Target, a bacterial polymerase nucleotidyl transferase domain-containing protein: MNKKVEIKQIAELIKEKLLINSIFLFGSYAYGNPDSDSDIDLCVVTNDEKRKLDIIREIRKLVMPFIKEPLDLLVYKVDEFNSRAAIKSTLEYKIKNEGILL

Starting nanobody, numbered sequentially along the chain: QVQLQESGGGLVQPGGSLRLSCAASGDIFEKFTWGWYRQAPGHQRELVAVKLISGISIYTESVKGRFTISRDNARKMVYLQMNSLKPEDTAVYYCNADRLLPGPYQAYPYDYWGQGTQVTVSS

The two are predicted to dock like this:
Amino acid sequence: MNKKVEIKQIAELIKEKLLINSIFLFGSYAYGNPDSDSDIDLCVVTNDEKRKLDIIREIRKLVMPFIKEPLDLLVYKVDEFNSRAAIKSTLEYKIKNEGILL
Amino acid sequence: QVQLQESGGGLVQPGGSLRLSCAASGDIFEKFTWGWYRQAPGHQRELVAVKLISGISIYTESVKGRFTISRDNARKMVYLQMNSLKPEDTAVYYCNADRLLPGPYQAYPYDYWGQGTQVTVSS
């Protein structure tokens, strides 16, 4: 199965189980040449009031059984992500403009 | 309110097959994400297969290609077909129904579990 298809299915799982506004794929699976050691890099944007660390833990618990690769997670509140992504020098700008919206 | 009852567990030799069934009662069967979990002695309960509302089925690597989750909306049944069973598949298997109702700043989860059914794979 194509790895991007698998990642998209994982994103659908996250969106069905948690309060999520958007998920972006970034890093080597989005714009690079991934290898067997490459992380799956996800940026999750949410209005959920829970602490980011708790959201990260929930996503990891949900997803890790279904993937072999390490999972690198960034979690943002919606206003925070939009503010950062408006600034061209930021990682968030690159994610929004070059990442894959899942 | 949703109530779930699993059946179909038992003792089987390595390489054998079992079909687990989960009978659901209550409202809105098709609006839930369905899952099968398992728990071996001394281990945490782990998700092995999920059937999303969209109809997508997702499997853990340990069961992919051997297990198949399916859903029958008319009969309000969810199944787990388990083929090529291995001793490490020995566990209590639980059916789960999950529904998330989103609010603006938090979600309201509804989460239902069956009692579990024992699957034992031994030579």

Every structure and binding outcome here is a computational prediction, not a measurement.

## Mutant 1: I56F and L100F

With I56F and L100F in place, the binder is predicted to badly underperform the starting design, our initial template. In CDR2, F56 keeps the isoleucine's contact with target Q9 and adds E12. In CDR3, F100 keeps target L18 and adds K17. Meanwhile, binder Y105 loses its backbone hydrogen bond to target E49. The rings may be shifting the loops, but either could be responsible.

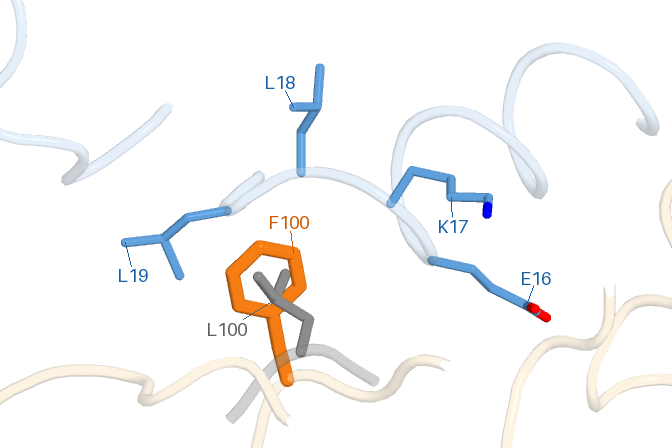
L100F near target E16, K17, L18 and L19, with the old side chain gray, the new one orange and target residues blue. In every panel, a dashed line is a polar contact in that particular model; only those that persist from model to model count as bonds in the text.

## Mutant 2: I58T

In simulations, the I58T variant is predicted to bind far less favorably than the template. In CDR2, I58 rests against target Q9 and F66, whereas the mutant has no reliable docked structure. Threonine is also branched, but smaller and polar, so this spot probably needs a hydrophobic side chain.

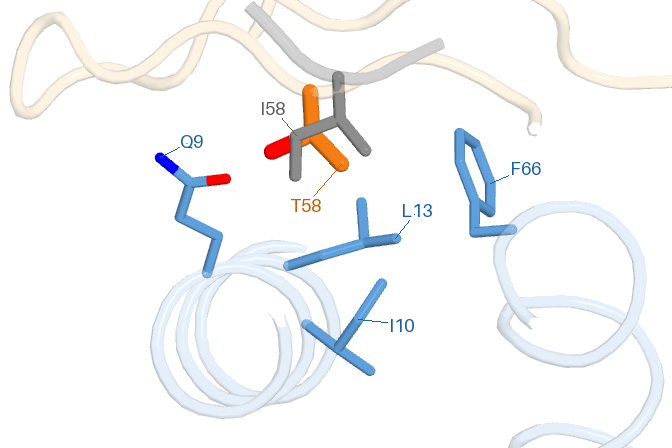
I58T with target Q9, I10, L13 and F66.

## Mutant 3: L52F and L100Y

With L52F and L100Y, the binder likely ranks far below the template. L52 in CDR2 lies across target E12, L13 and E16 on a helix, and L100 meets target L18 in the following loop. With both leucines replaced by rings, the model cannot place the binder with confidence. Crowding at either site is plausible.

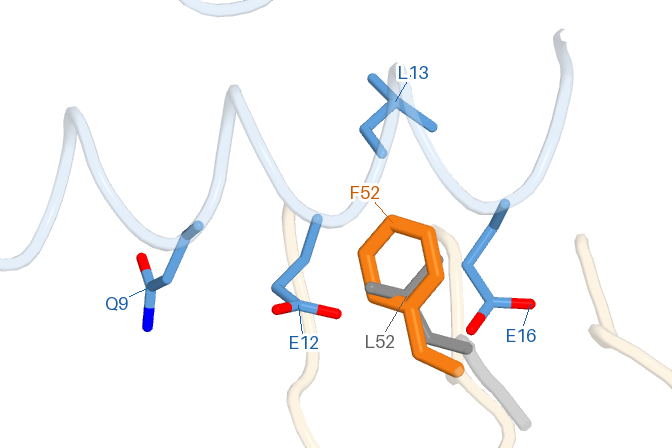
L52F with target Q9, E12, L13 and E16.

## Mutant 4: I28G and P104R

For I28G with P104R, the predicted verdict is an improved binder, and this becomes the template. Position 28 in CDR1 has no lasting target contact before or after. In CDR3, P104 grazes target N47, and R104 grazes N47 and L19. That hardly explains the gain, though losing a proline and adding a glycine could let the loops settle differently.

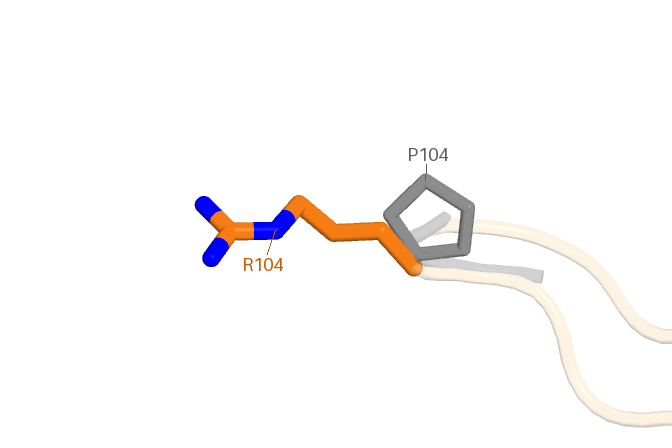
P104R, with no target residue near enough to draw.

## Mutant 5: L52Y and R104T

Introducing L52Y and R104T sharply decreases predicted affinity. No dependable binding mode emerges. Binder R104 only brushes the target, while L52 sits against target E12, L13 and E16, so I suspect the bulky tyrosine, although the recently acquired arginine is lost too.

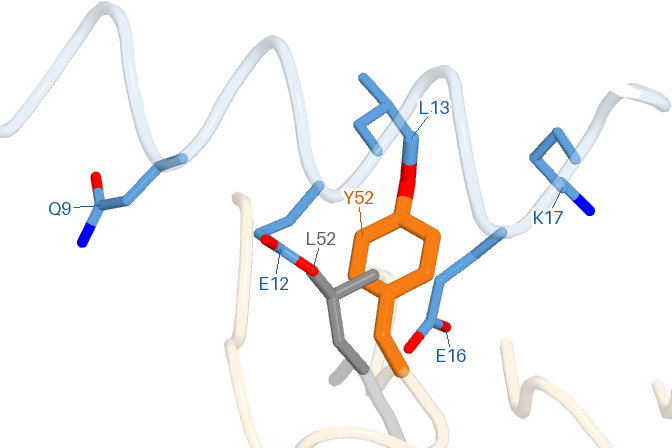
L52Y with target Q9, E12, L13, E16 and K17.

## Mutant 6: I56L

With I56L in place, the binder is expected to underperform the template. Leucine keeps the contact with target Q9 and also reaches E12, so lost contacts are not the explanation. The two side chains are isomers, which suggests that shape matters here.

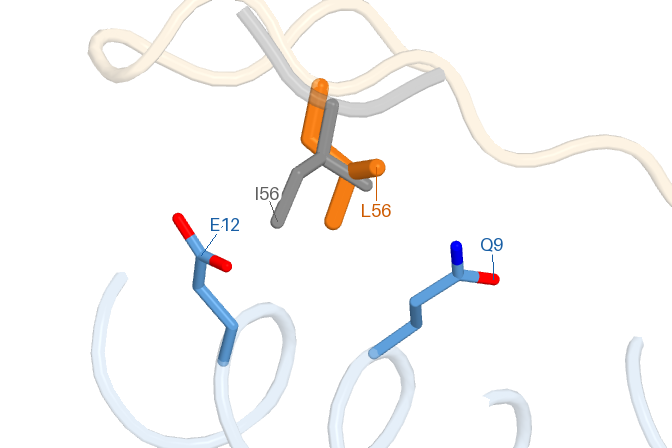
I56L with target Q9 and E12.

## Mutant 7: T33I and L100Y

In the modelled complex, the T33I, L100Y variant is predicted to bind less favorably than the template. In CDR1, I33 trades threonine's hydrogen bond to target E16 for packing against E16 and K17, and binder S54 gains a hydrogen bond to E16. Y100 adds target K17 to its L18 contact. However, binder V50 leaves target L13, and binder Y105 shifts to target K50, giving up N47 and E49. A displaced CDR3 may be the cost.

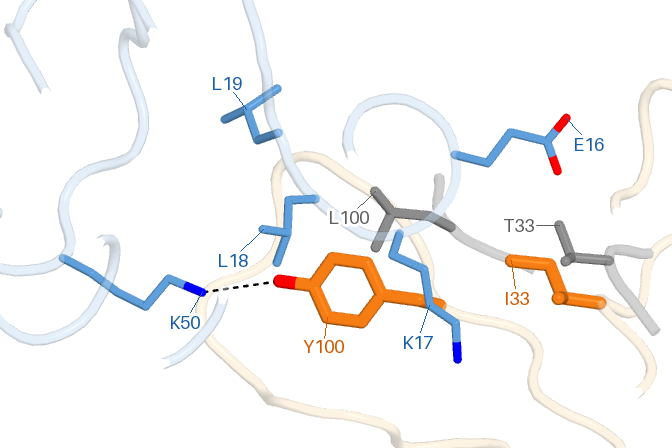
L100Y and T33I with target E16, K17, L18, L19 and K50.

## Mutant 8: T33I and I53A

With T33I and I53A, the binder likely ranks below the template. I33 again leans on target E16 and K17. In CDR2, A53 keeps the backbone hydrogen bond to E16 but loses isoleucine's packing against it. Binder V50, L100 and Y105 also lose their packing on the target. Trimming position 53 may loosen the fit, but T33I could contribute.

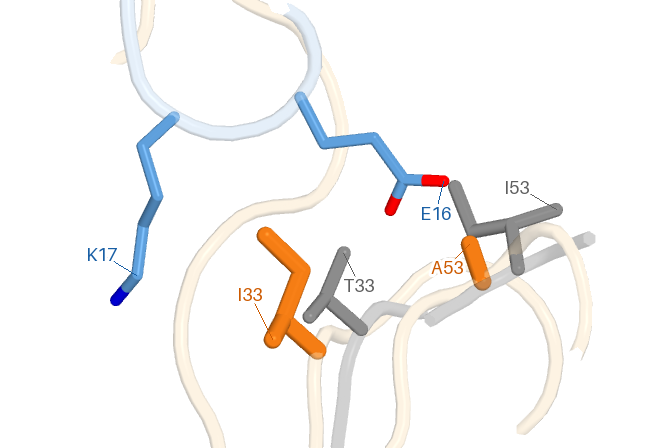
T33I and I53A with target E16 and K17.

## Mutant 9: Y105G

Y105G comes out as an impaired binder in the predictions. The backbone hydrogen bond to target E49 survives, as it needs no side chain, but the packing against target N47 goes. The ring seems useful in this template, whether through that contact or because glycine leaves CDR3 too flexible.

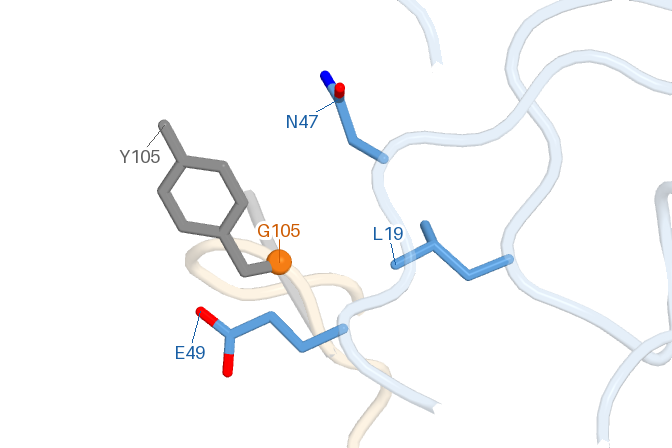
Y105G with target L19, N47 and E49.

## Mutant 10: I56V and Y105E

Introducing I56V and Y105E lowers predicted affinity. V56 still meets target Q9, with one carbon fewer. E105 loses both the tyrosine's packing on target N47 and its backbone hydrogen bond to E49, which it now only skims. Repulsion between the two glutamates is plausible, though the valine may share the blame.

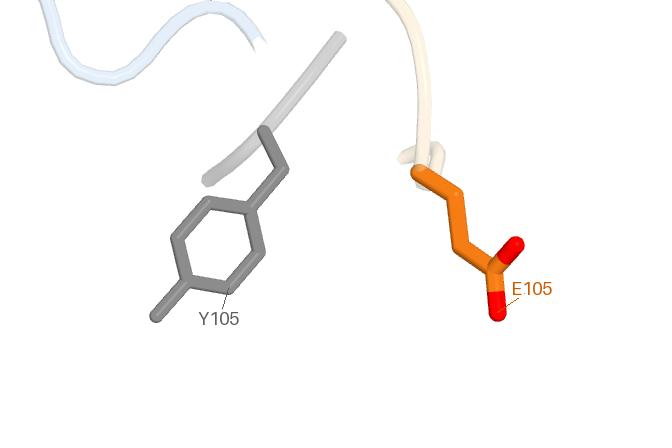
Y105E, with the old binder overlaid on the new pose and no target residue near enough to draw.

## Mutant 11: V50W and I58L

With V50W and I58L in place, the binder is predicted to roughly match the template, which stays. In CDR2, V50 touches only target L13, while W50 also reaches K17, L62 and F66. L58 holds target L13 and F66 but drops Q9, and binder T60 comes away from target P65 and F66. The extra hydrophobic packing may simply offset those losses.

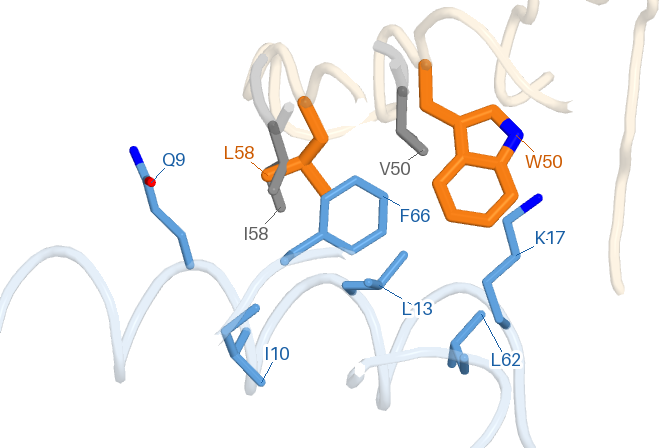
V50W and I58L with target Q9, I10, L13, K17, L62 and F66.

## Mutant 12: T33I and I58L

In simulations, the T33I, I58L variant is predicted to bind more favorably than the template, and it takes over that role. I33 swaps the hydrogen bond to target E16 for packing on E16 and K17, whose carbon stems suit a nonpolar neighbor. Binder S54 gains a hydrogen bond to E16, perhaps compensating, and a contact with target E12. L58 stays on hydrophobic target L13 and F66 while dropping Q9. Neither substitution has helped in its earlier pairings, so I can only credit the combination.

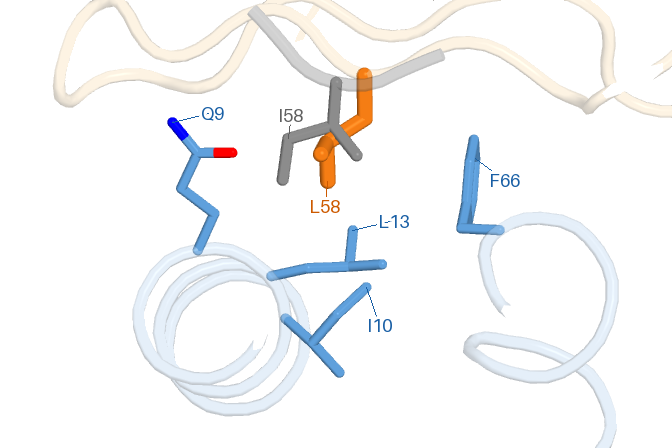
I58L with target Q9, I10, L13 and F66.

## Mutant 13: Y59S

With Y59S, the binder likely ranks above the template, so the serine is carried forward. This CDR2 position hardly reaches target F66 with either side chain, and the changes are next door. Binder L58 regains target Q9. Framework E61 packs against F66, though it loses its salt bridge to target K68 and nears the like-charged target E6. Removing the ring may let this stretch seat better, enough to outweigh the poorer charge pairing.

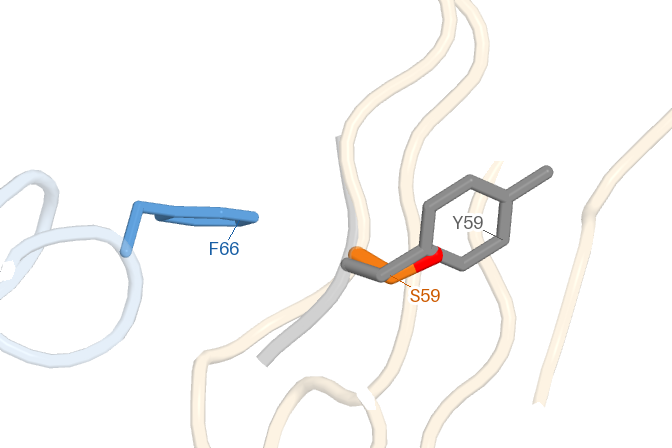
Y59S with target F66.

## Mutant 14: L52F and L58A

The predicted verdict on L52F with L58A is a severely impaired binder. The template's leucines together cover target Q9, E12, L13, E16 and F66, and the mutant has no trustworthy pose. Phenylalanine may crowd the helix while alanine leaves a gap over L13 and F66, and either might suffice.

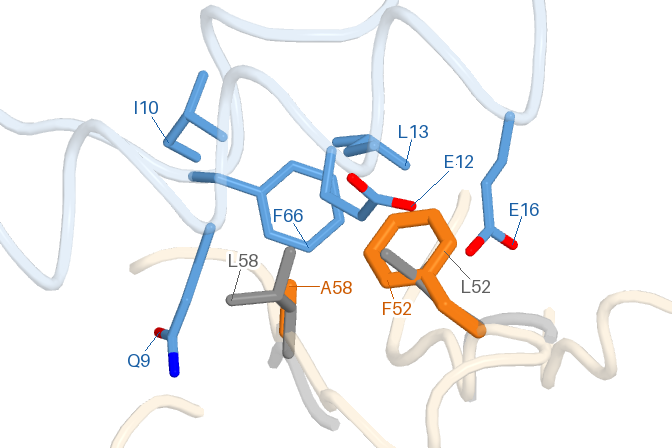
L52F and L58A, overlaid on the earlier design's pose, with target Q9, I10, E12, L13, E16 and F66.

## Mutant 15: L52Y and Y105H

Introducing L52Y and Y105H greatly reduces predicted affinity. Again the model finds no convincing way to dock the binder. By now Y105 makes only glancing contact with target E49, so disturbing L52's fit against target E12, L13 and E16 looks the likelier cause.

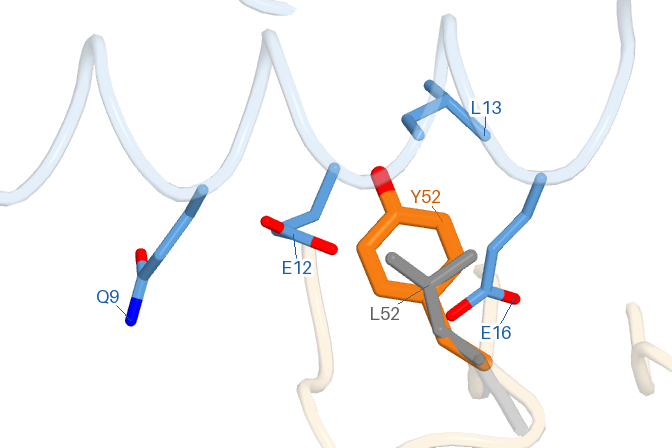
L52Y with target Q9, E12, L13 and E16.

## Mutant 16: S54G

With S54G in place, the binder is expected to perform about as well as the template, which is retained. Glycine loses serine's packing on target E12 and its side-chain hydrogen bond to E16, but keeps the backbone bond to E16. The serine side chain therefore looks dispensable, despite the contact it gained in mutant 12.

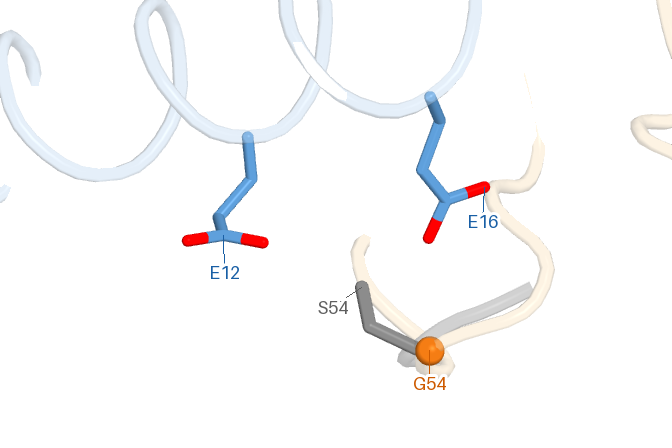
S54G with target E12 and E16.

## Mutant 17: D98Y and L100V

In the modelled complex, the D98Y, L100V variant is predicted to bind about as favorably as the template, and it is not adopted. In CDR3, Y98 replaces the salt bridge to target K17 with packing against that lysine and a hydrogen bond to its backbone. V100 moves from target K17 and L18 to L19, which binder P102 also meets. This looks like an even trade.

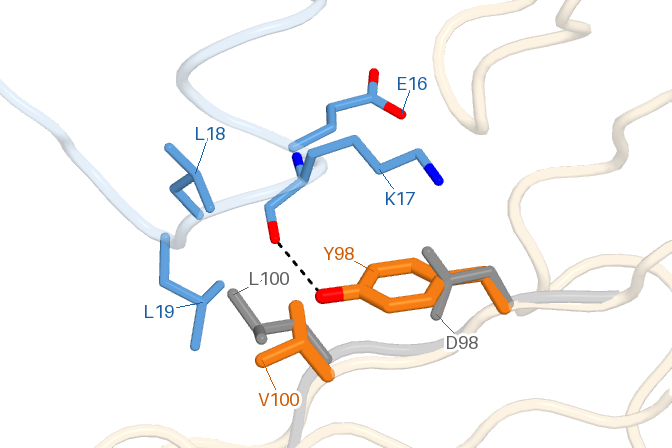
L100V and D98Y with target E16, K17, L18 and L19.

## Mutant 18: L52K and Y105K

With L52K and Y105K, the binder likely ranks far below the template. K52 keeps target L13 and E16, hydrogen bonds to Q9 and forms a salt bridge with E12, while K105, like the tyrosine, just skims target E49. But binder S54 and I56 lose target E12, and S54 loses its side-chain bond to E16. The new polar contacts may not repay stripping water from a lysine beside hydrophobic L13, although Y105K could also matter.

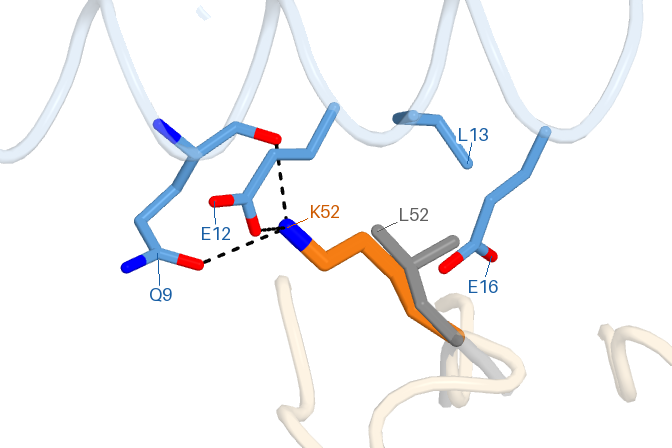
L52K with target Q9, E12, L13 and E16.

## Mutant 19: D98E and L100R

D98E with L100R is predicted to give a roughly equivalent binder, so the template stands. The longer E98 preserves the salt bridge to target K17. R100 gives up target L18 but still packs against K17 and hydrogen bonds to its backbone. This part of CDR3 seems to accept several ways of engaging the lysine.

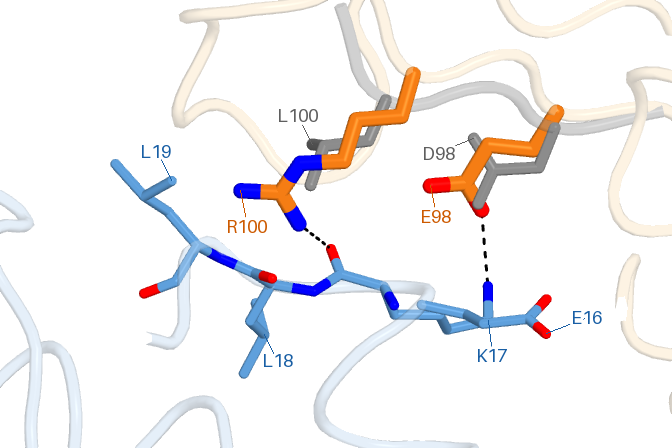
L100R and D98E with target E16, K17, L18 and L19.

## What this target wants

The best design is mutant 13, carrying I28G, T33I, I58L, Y59S and P104R. It is predicted to bind far better than the start, with a confidently modelled interface.

Final sequence: QVQLQESGGGLVQPGGSLRLSCAASGDGFEKFIWGWYRQAPGHQRELVAVKLISGISLSTESVKGRFTISRDNARKMVYLQMNSLKPEDTAVYYCNADRLLPGRYQAYPYDYWGQGTQVTVSS

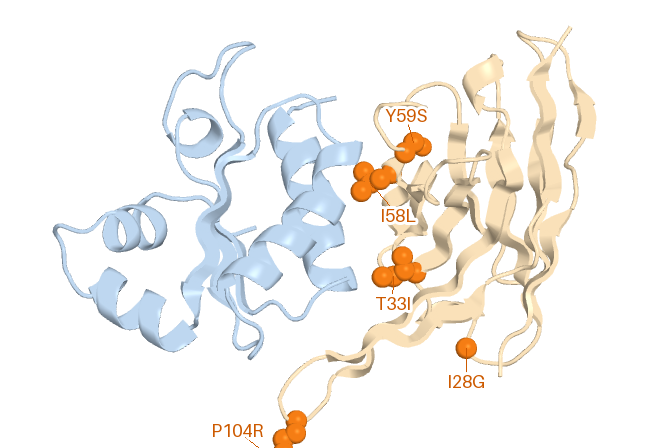
The final complex, with the target pale blue, the binder pale orange and side chains that differ from the start as orange spheres.

The predictions favor aliphatic side chains along the target helix from Q9 to K17 and over nearby F66. Keep leucine at binder position 52, since every mutant with a ring or lysine there fares far worse, though each has a second substitution. Position 58 wants leucine or isoleucine against target L13 and F66, and threonine alone is very costly. Isoleucine is preferred at 56, and at 33 it works alongside L58. Keep I53 and the backbone hydrogen bonds from binder 53 and 54 to target E16.

Binder L47, V50, T60 and E61 complete the packing around target F66, and binder K64 pairs with target E6. Serine is favored over tyrosine at binder position 59. Binder positions 98 and 100 can engage target K17 and the following loop with varied chemistry, but no mutant with a ring at 100 does well, and neither does any replacing Y105. Above all, avoid adding bulk or charge just to gain contacts, because the predictions appear to favor a close fit over a crowded one.